The binder covers a patch of a bacterial ABM domain-containing protein where helices lie beside β-strands, a surface that mixes nonpolar side chains with charged ones. The binder is a nanobody, and all three of its CDR loops reach this patch.

Target: MSNPLNEVAYCVEYFYAKPGFRDQLVQSLLKLVEPTRAEPGCLQYDLLQDQKDENLIILLVKFKNIELMNKHEHQAFVKAFAENEMKKYCEKLIWNDALGISK

Starting nanobody: EVQLVESGGGLVQAGDSLRLSCTASGRIHGGAPTAWFRQAPGKEREFVSVIISLIGLRDYADSVRGRFSISADSAKNTVYLQMNSLKPEDTAVYYCAVATSFDRAKLRRREFYDHWGQGTQVTVSS

Backbone model:
């Protein structure tokens, strides 16, 4: 078995916008995409719109390992988003940390 | 999976301060609410304080507002409860808890939290 600390870290995040704030939430999340993709550990960072719930925005996150994913969460630009914009526009957040099965 | 360990409890006199620590053994998503609850003898476990580190959100029960403050050190995977101006009424076992989702409407609800520590005793003598 591979060392869990060296395994690719996956997280699927489900952002539920406050009613009336979907567009603001999306614009805020879009600002994270390019800076995150530029991080050396980032393998995937895709923002998706749920096709049934207009207020549900999905973020697919993949990093080289869990340590690099945790470092991403502590970056100043991520904290700024969370404190200034997520707080205003997001009602609920659900996440699933996951392991890769296929490969 | 996630294991929580509280520390910092003890016997103190009214007016004293204590700082409680809650250290997690595994990954905690930055959006996960981490809360303190307390249980006095013969009473139900009651909400004390909550922090959501990612968004800088902090909340307090009315009985402790202005005296207690909650903070986090993400590098140490630890949440702190600074308890100032302690009163005999603060005597309880203090529990740390973590939820596996974020929902603004449920942050004070004991049933919302999925992982719990074993608790640390705080005793405040008059």
């Amino acid at each position: 078995m591979s060392n869990p600390l060296n395994e690719v870290a996956y997280c699927v995040e489900y952002f539920y916008a406050k009613p009336g704030f979907r567009d603001q939430l999306v614009q805020s999340l879009l600002k994270l995409v390019e800076p995150t993709r530029a991080e050396p550990g980032c393998l995937q960072y895709d923002l998706l719109q749920d096709q049934k719930d207009e207020n549900l925005i999905i973020l697919l996150v993949k990093f080289k390992n869990i340590e690099l994913m945790n470092k991403h969460e502590h970056q100043a630009f991520v904290k700024a988003f969370a404190e200034n914009e997520m707080k205003k526009y997001c009602e609920k957040l659900i996440w699933n940390d996951a392991l890769g099965i296929s490969k | 999976e996630v294991q929580l360990v509280e520390s910092g409890g003890g016997l103190v006199q009214a007016g004293d301060s204590l700082r409680l620590s809650c250290t997690a053994s595994g990954r905690i998503h930055g959006g996960a609410p981490t809360a303190w609850f307390r249980q006095a003898p013969g009473k139900e476990r009651e909400f004390v304080s909550v922090i959501i580190s990612l968004i800088g959100l902090r909340d307090y029960a009315d009985s402790v507002r202005g005296r207690f403050s909650i903070s986090a050190d993400s590098a140490k995977n630890t949440v702190y409860l600074q308890m100032n101006s302690l009163k005999p009424e603060d005597t309880a076992v203090y529990y740390c808890a973590v939820a596996t989702s974020f929902d603004r409407a449920k942050l004070r609800r004991r049933e919302f939290y999925d992982h719990w520590g074993q608790g640390t005793q705080v005793t405040v003598s008059s």

Numbering is sequential along each chain and follows no antibody scheme. All structures and binding changes here come from computation, and none is measured in the lab. Each variant carries one or more swaps in the nanobody and is compared with the template, the best design up to that point.

Does G to A at position 31, in CDR1, weaken the interaction with the target?

Prediction: No, the interaction tightens. Glycine only grazes the target's W95, whereas alanine's methyl group rests against the ring, probably adding nonpolar contact at little cost in space. Binder L54 also gains contact with target K79. This variant becomes the template.

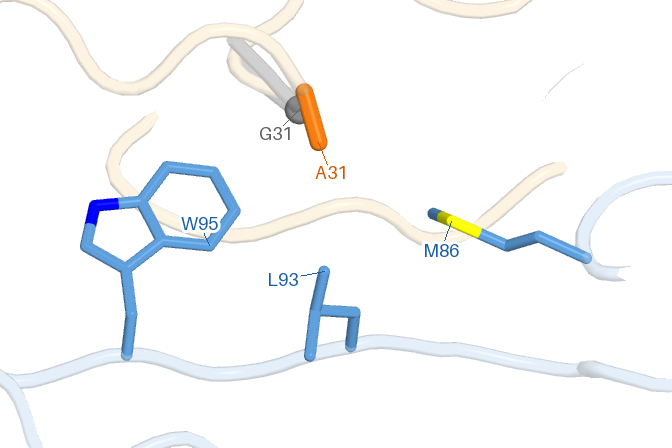
G to A at position 31 near target M86, L93 and W95, with the old side chain gray, the new one orange and target residues blue. Here and below, any dashes link polar atoms that lie close in one sampled model; the text goes by what most predictions agree on, which may be fewer bonds.

Does A to Y at position 31 raise, lower or preserve binding?

Prediction: It preserves binding. Tyrosine keeps the contact with target W95 and extends to A82, M86 and L93, while binder I55 reaches target K87. There is evidently room for a ring, but the added contacts bring no clear benefit, and A31 stays.

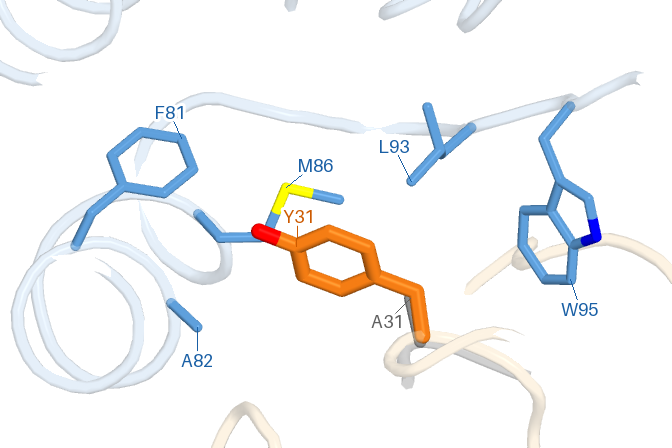
A to Y at position 31, with target F81, A82, M86, L93 and W95.

Is the variant with R to K at position 27 and A to L at position 32, both in CDR1, and F to Y at position 102, in CDR3, a stronger binder?

Prediction: No, it is far weaker, and it cannot be placed reliably on the target. In the template, R27 lies against target I66 and M69, hydrogen-bonds to N70 and forms salt bridges with E73 and D97. Binder A32 touches target W95, and F102 touches M86, K92 and L93. Which swap upsets this arrangement is unknown.

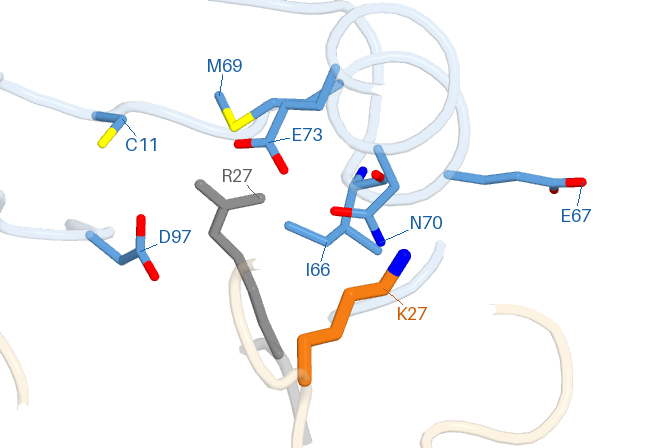
R to K at position 27, overlaid on the template's pose, with target I66, M69, N70, E73 and D97.

Is it correct to say that I to V at position 55, in CDR2, with T to K at position 100 and F to L at position 102, in CDR3, outperforms the template?

Prediction: Correct; it outperforms the template. V55 keeps target A82 but gives up M86, and K100, like the threonine, only brushes W95. L102 loses phenylalanine's side-chain contacts but retains the backbone hydrogen bond to target L93. The contacts do not explain the gain, and no swap can be credited alone. All three are carried forward.

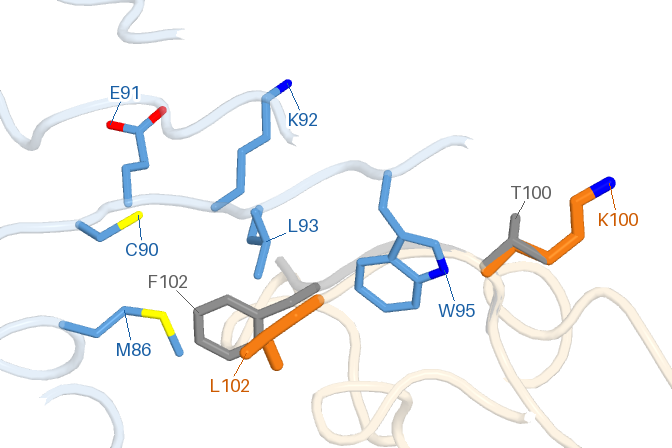
F to L at position 102 and T to K at position 100, with target M86, K92, L93 and W95.

Does G to F at position 56, in CDR2, weaken the interaction?

Prediction: No, the interaction is essentially unaffected. Both residues merely skim target E83, so the ring seems to find no surface to settle on. The template keeps G56.

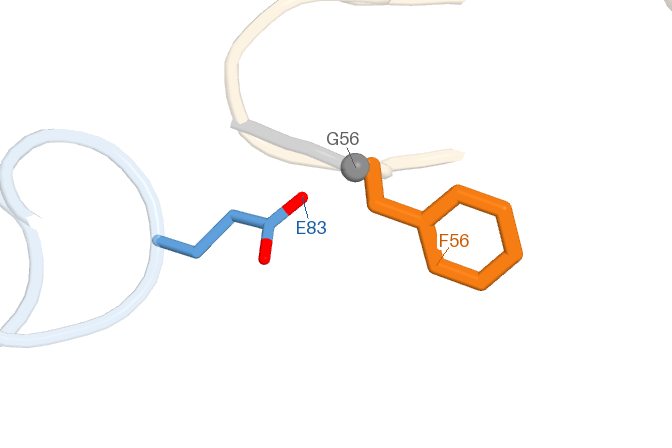
G to F at position 56, with target E83.

Does G to D at position 56, together with S to T at position 101 and R to N at position 104 in CDR3, raise, lower or preserve binding?

Prediction: It lowers binding. T101 touches target I94 as serine does, but N104 loses arginine's contact with K87, and D56 loses the faint one with E83. Repulsion between that aspartate and the target's glutamate may contribute, though the swaps cannot be separated.

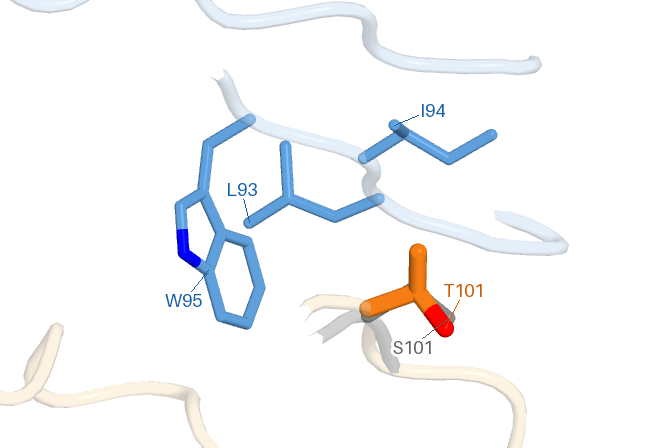
S to T at position 101, with target L93, I94 and W95.

Is the CDR3 variant with K to E at position 100, S to A at position 101 and L to E at position 102 a stronger binder?

Prediction: No, it is weaker. E100 remains at the fringe, A101 still touches target I94, and E102 keeps the backbone bond to L93 while meeting W95. Binder V55 gains target E83, and binder R104 sits close to the like charge of target K87. New acids beside a nonpolar patch are a plausible cost.

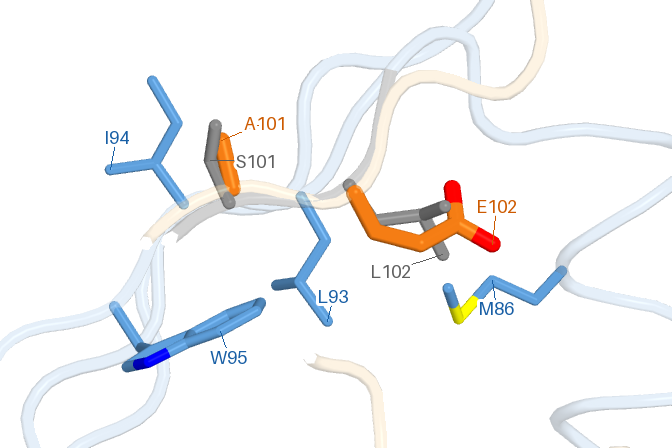
L to E at position 102 and S to A at position 101, with target M86, L93, I94 and W95.

Is it correct to say that G to E at position 30, in CDR1, outperforms the template?

Prediction: Incorrect; it underperforms. Glycine's backbone hydrogen bond to target E73 disappears, and the glutamate leans on H74 instead. Binder R27 loses its close fit against target D97, and L54 loses K79. A larger, acidic residue beside E73 may displace the loop.

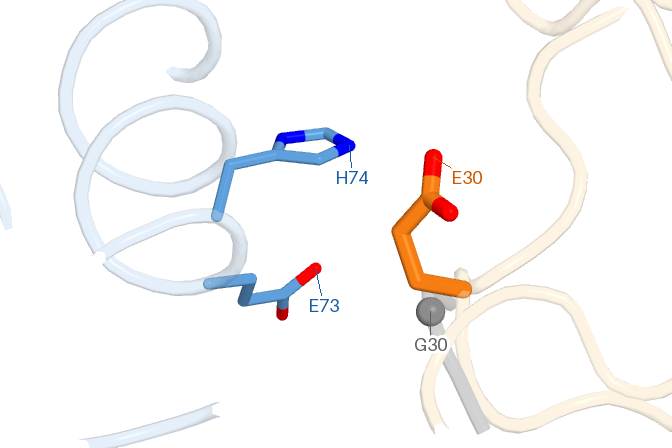
G to E at position 30, with target E73 and H74.

Does L to E at position 102, on its own, weaken the interaction?

Prediction: Yes, it weakens it. The backbone bond to target L93 survives, E102 gains contact with M86, and binder V55 reaches target E83. The likely penalty is holding a carboxylate among nonpolar side chains. This swap could also account for the earlier three-swap decline in CDR3.

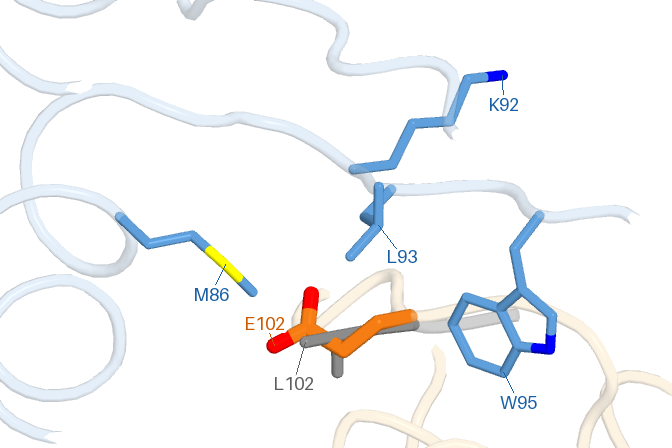
L to E at position 102, with target M86, K92, L93 and W95.

Does R to L at position 27, with K to R at position 100 and D to A at position 103 in CDR3, raise, lower or preserve binding?

Prediction: It lowers binding sharply. L27 retains only target I66, losing the hydrogen bond to N70 and the salt bridges. A103 just grazes target E91 and K92, where aspartate lies against K92 with a complementary charge. R100 stays marginal, like the lysine. Polar losses at either 27 or 103 could be responsible.

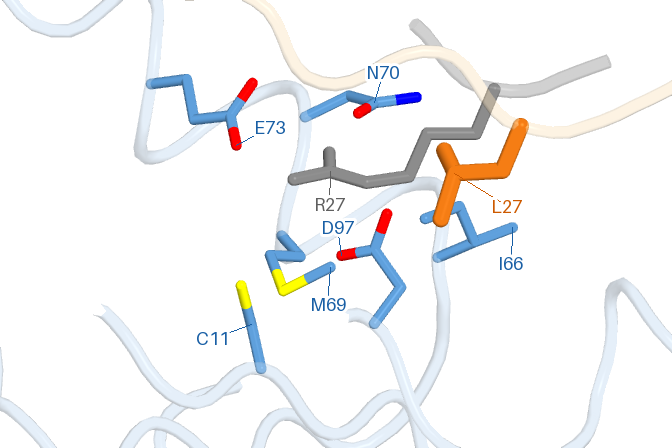
R to L at position 27, with target I66, M69, N70, E73 and D97.

Is the variant with R to V at position 27, A to I at position 32 and, in CDR2, L to W at position 54 a stronger binder?

Prediction: No, it is much weaker, with no dependable binding arrangement. Valine cannot supply arginine's polar bonds. The other swaps add bulk where binder A32 meets target W95 and L54 meets K79 and A82, so crowding is also possible.

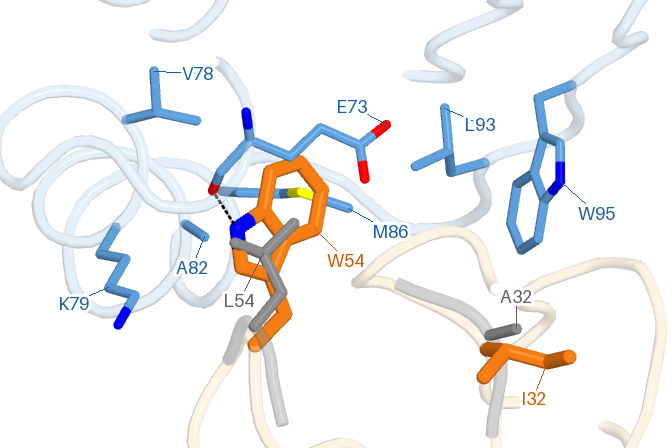
L to W at position 54 and A to I at position 32, with target K79, A82, M86 and W95.

Is it correct to say that G to P at position 30, with A to R at position 99 and L to I at position 102 in CDR3, outperforms the template?

Prediction: Incorrect; it falls far short, and its position on the target is uncertain. Proline lacks the backbone NH with which glycine can bond to target E73. Arginine adds bulk where alanine brushes W95, and isoleucine branches next to the backbone that bonds to L93. Any of these might be at fault.

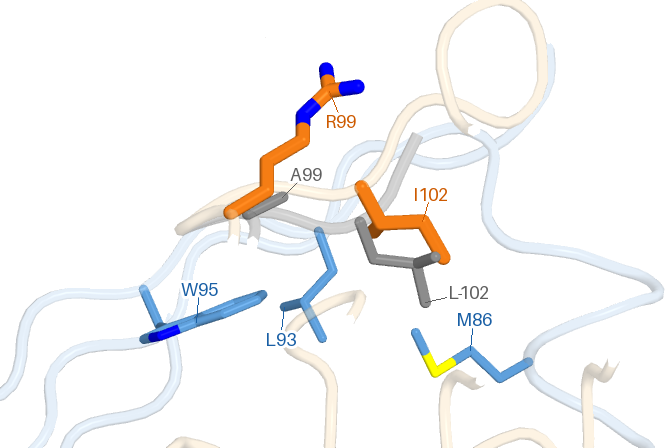
L to I at position 102 and A to R at position 99, with target M86, L93 and W95.

Does H to N at position 29, in CDR1, weaken the interaction?

Prediction: Yes, it does. Asparagine still touches target W95 but loses histidine's hydrogen bond to E13, and binder R27 fits less closely against target D97. Histidine's longer reach probably lets it serve both the tryptophan and the glutamate.

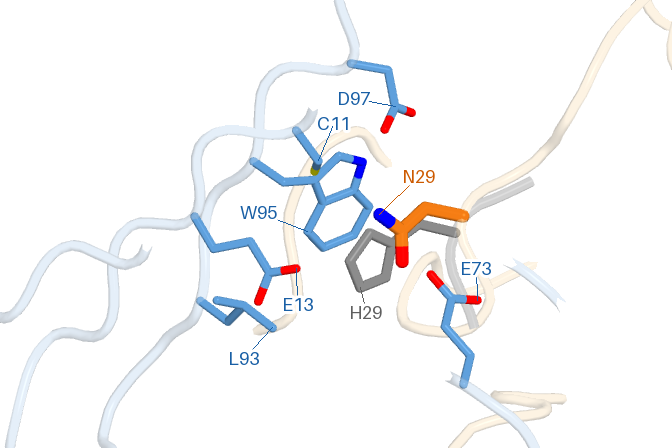
H to N at position 29, with target E13, W95 and D97.

Does R to F at position 104 raise, lower or preserve binding?

Prediction: It raises binding. Arginine touches only target K87, whereas phenylalanine lies against K87, C90 and E91 and forms a backbone hydrogen bond with E91. Binder L57 also reaches K87, although R27 eases away from target D97 and L54 from K79. The ring probably suits the lysine's hydrocarbon stem while removing a nearby positive charge. F104 joins the template.

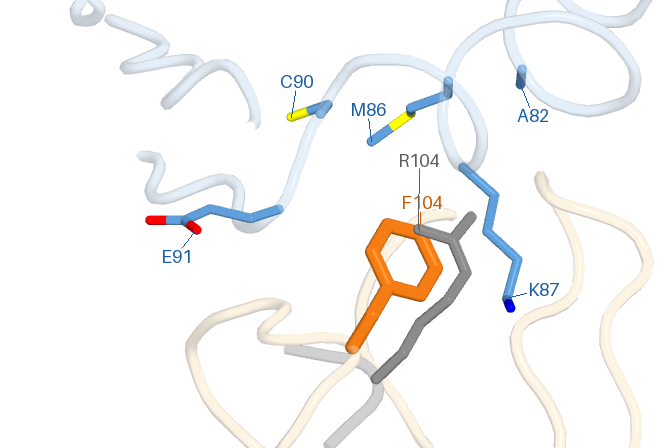
R to F at position 104, with target M86, K87, C90 and E91.

Is the variant with D to E at position 103 a stronger binder?

Prediction: No, it binds about as well. Either acid lies against target K92, suggesting that the extra length matters little. D103 stays.

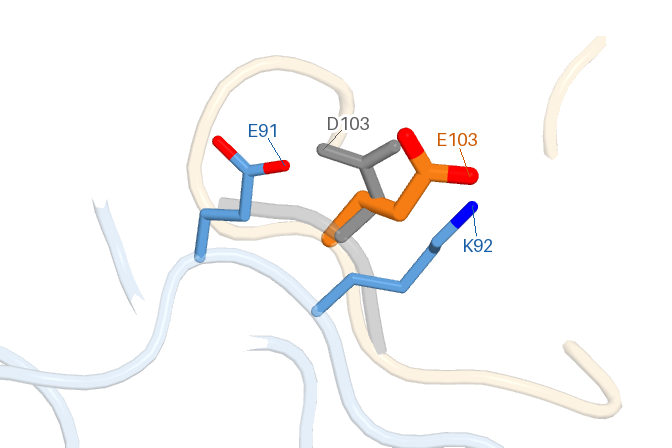
D to E at position 103, with target E91 and K92.

Is it correct to say that G to S at position 30, L to S at position 57 in CDR2, and L to F at position 102 together outperform the template?

Prediction: Incorrect; they underperform by a wide margin. S30 hydrogen-bonds to target E73, which glycine now only skims, and F102 adds contact with M86 and L93. Binder R27 and V55 also gain contact, with target D97 and K87 respectively. However, S57 largely lets go of K87, and binder F104 loses its backbone bond to target E91. These losses may outweigh the gains, but no swap is isolated.

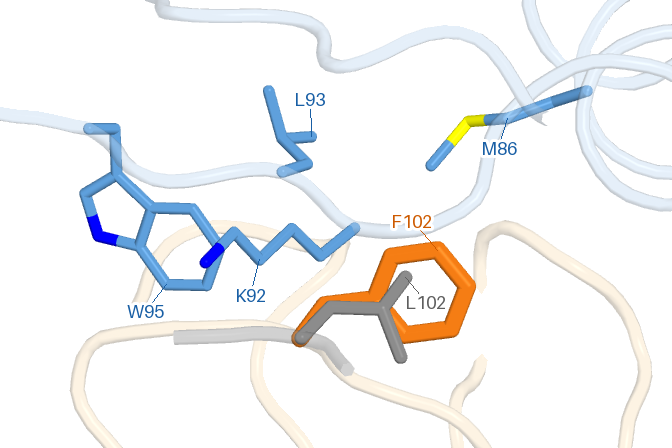
L to F at position 102, with target M86, K92, L93 and W95.

Does E to G at position 111, in CDR3, weaken the interaction?

Prediction: No, it is essentially unchanged. Neither residue makes lasting contact with the target, and the template keeps E111.

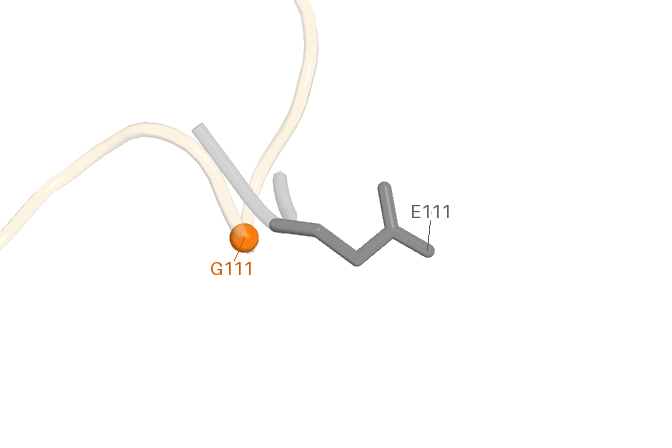
E to G at position 111, with no target residue near enough to draw.

Does L to G at position 102 raise, lower or preserve binding?

Prediction: It lowers binding greatly. The backbone bond to target L93 persists and binder V55 gains target A82, but binder L57 and F104 both lose K87, and F104 loses its backbone bond to E91. Leucine may therefore brace the loop so that its neighbours meet the target, which flexible glycine would do poorly.

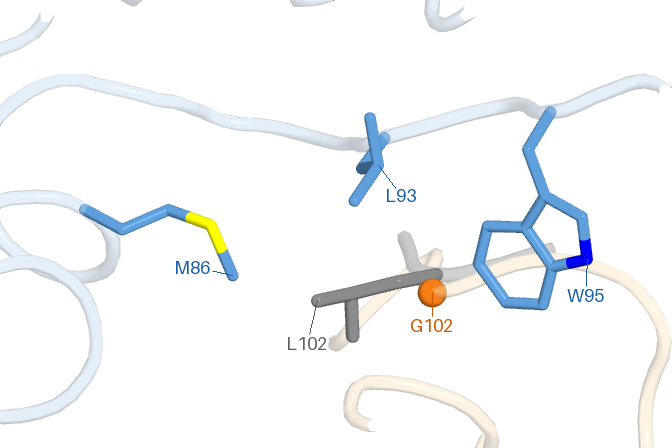
L to G at position 102, with target M86, L93 and W95.

Is the variant with R to Q at position 27 a stronger binder?

Prediction: No, it binds about equally well. Glutamine keeps the hydrogen bond to target N70 but gives up I66 and the salt bridges with E73 and D97. The positive charge thus seems dispensable in this template, and the bond to N70 may matter more. R27 stays.

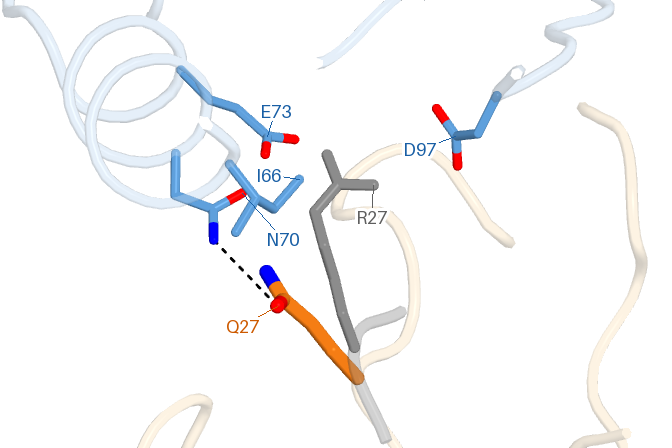
R to Q at position 27, with target I66, N70, E73 and D97.

The best design overall carries G to A at position 31, I to V at 55, T to K at 100, F to L at 102 and R to F at 104. It is predicted to bind far better than the starting nanobody, and its interface is modelled with confidence.

Final nanobody: EVQLVESGGGLVQAGDSLRLSCTASGRIHGAAPTAWFRQAPGKEREFVSVIISLVGLRDYADSVRGRFSISADSAKNTVYLQMNSLKPEDTAVYYCAVAKSLDFAKLRRREFYDHWGQGTQVTVSS

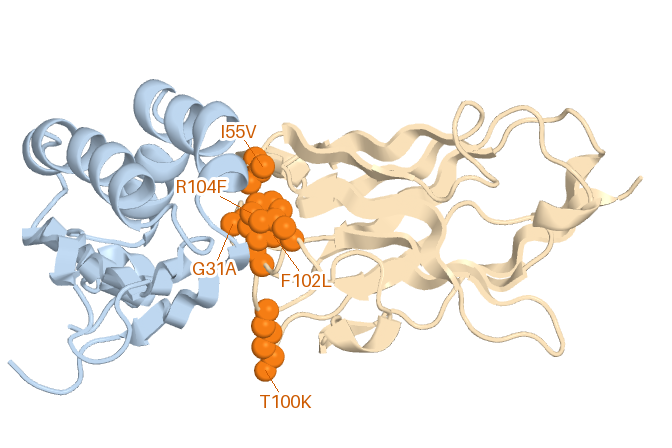
The final complex, with the target pale blue, the binder pale orange and side chains that differ from the start as orange spheres.

In CDR1, the predictions favor a hydrogen-bonding side chain at position 27, R or Q, for target N70, and histidine at 29 for E13 and W95. They favor glycine at 30 and a side chain at 31 that reaches W95, for which alanine is enough. Binder A32 also meets W95, and L54 and L57 cover target A82 and K87, though these positions are never changed alone.

In CDR3, the predictions favor backbone hydrogen bonds to the target's strand at L93 and E91, with leucine at 102 and phenylalanine at 104. Binder S101 rests on target I94, and either acid at 103 suits K92. The swaps to avoid are glutamate at 30 or 102, glycine at 102 and asparagine at 29, while nonpolar residues at 27 and larger ones at 32 are suspect only from combined swaps. Extra bulk at 31 or 56 brings no predicted gain, and more contacts do not by themselves mean better predicted binding.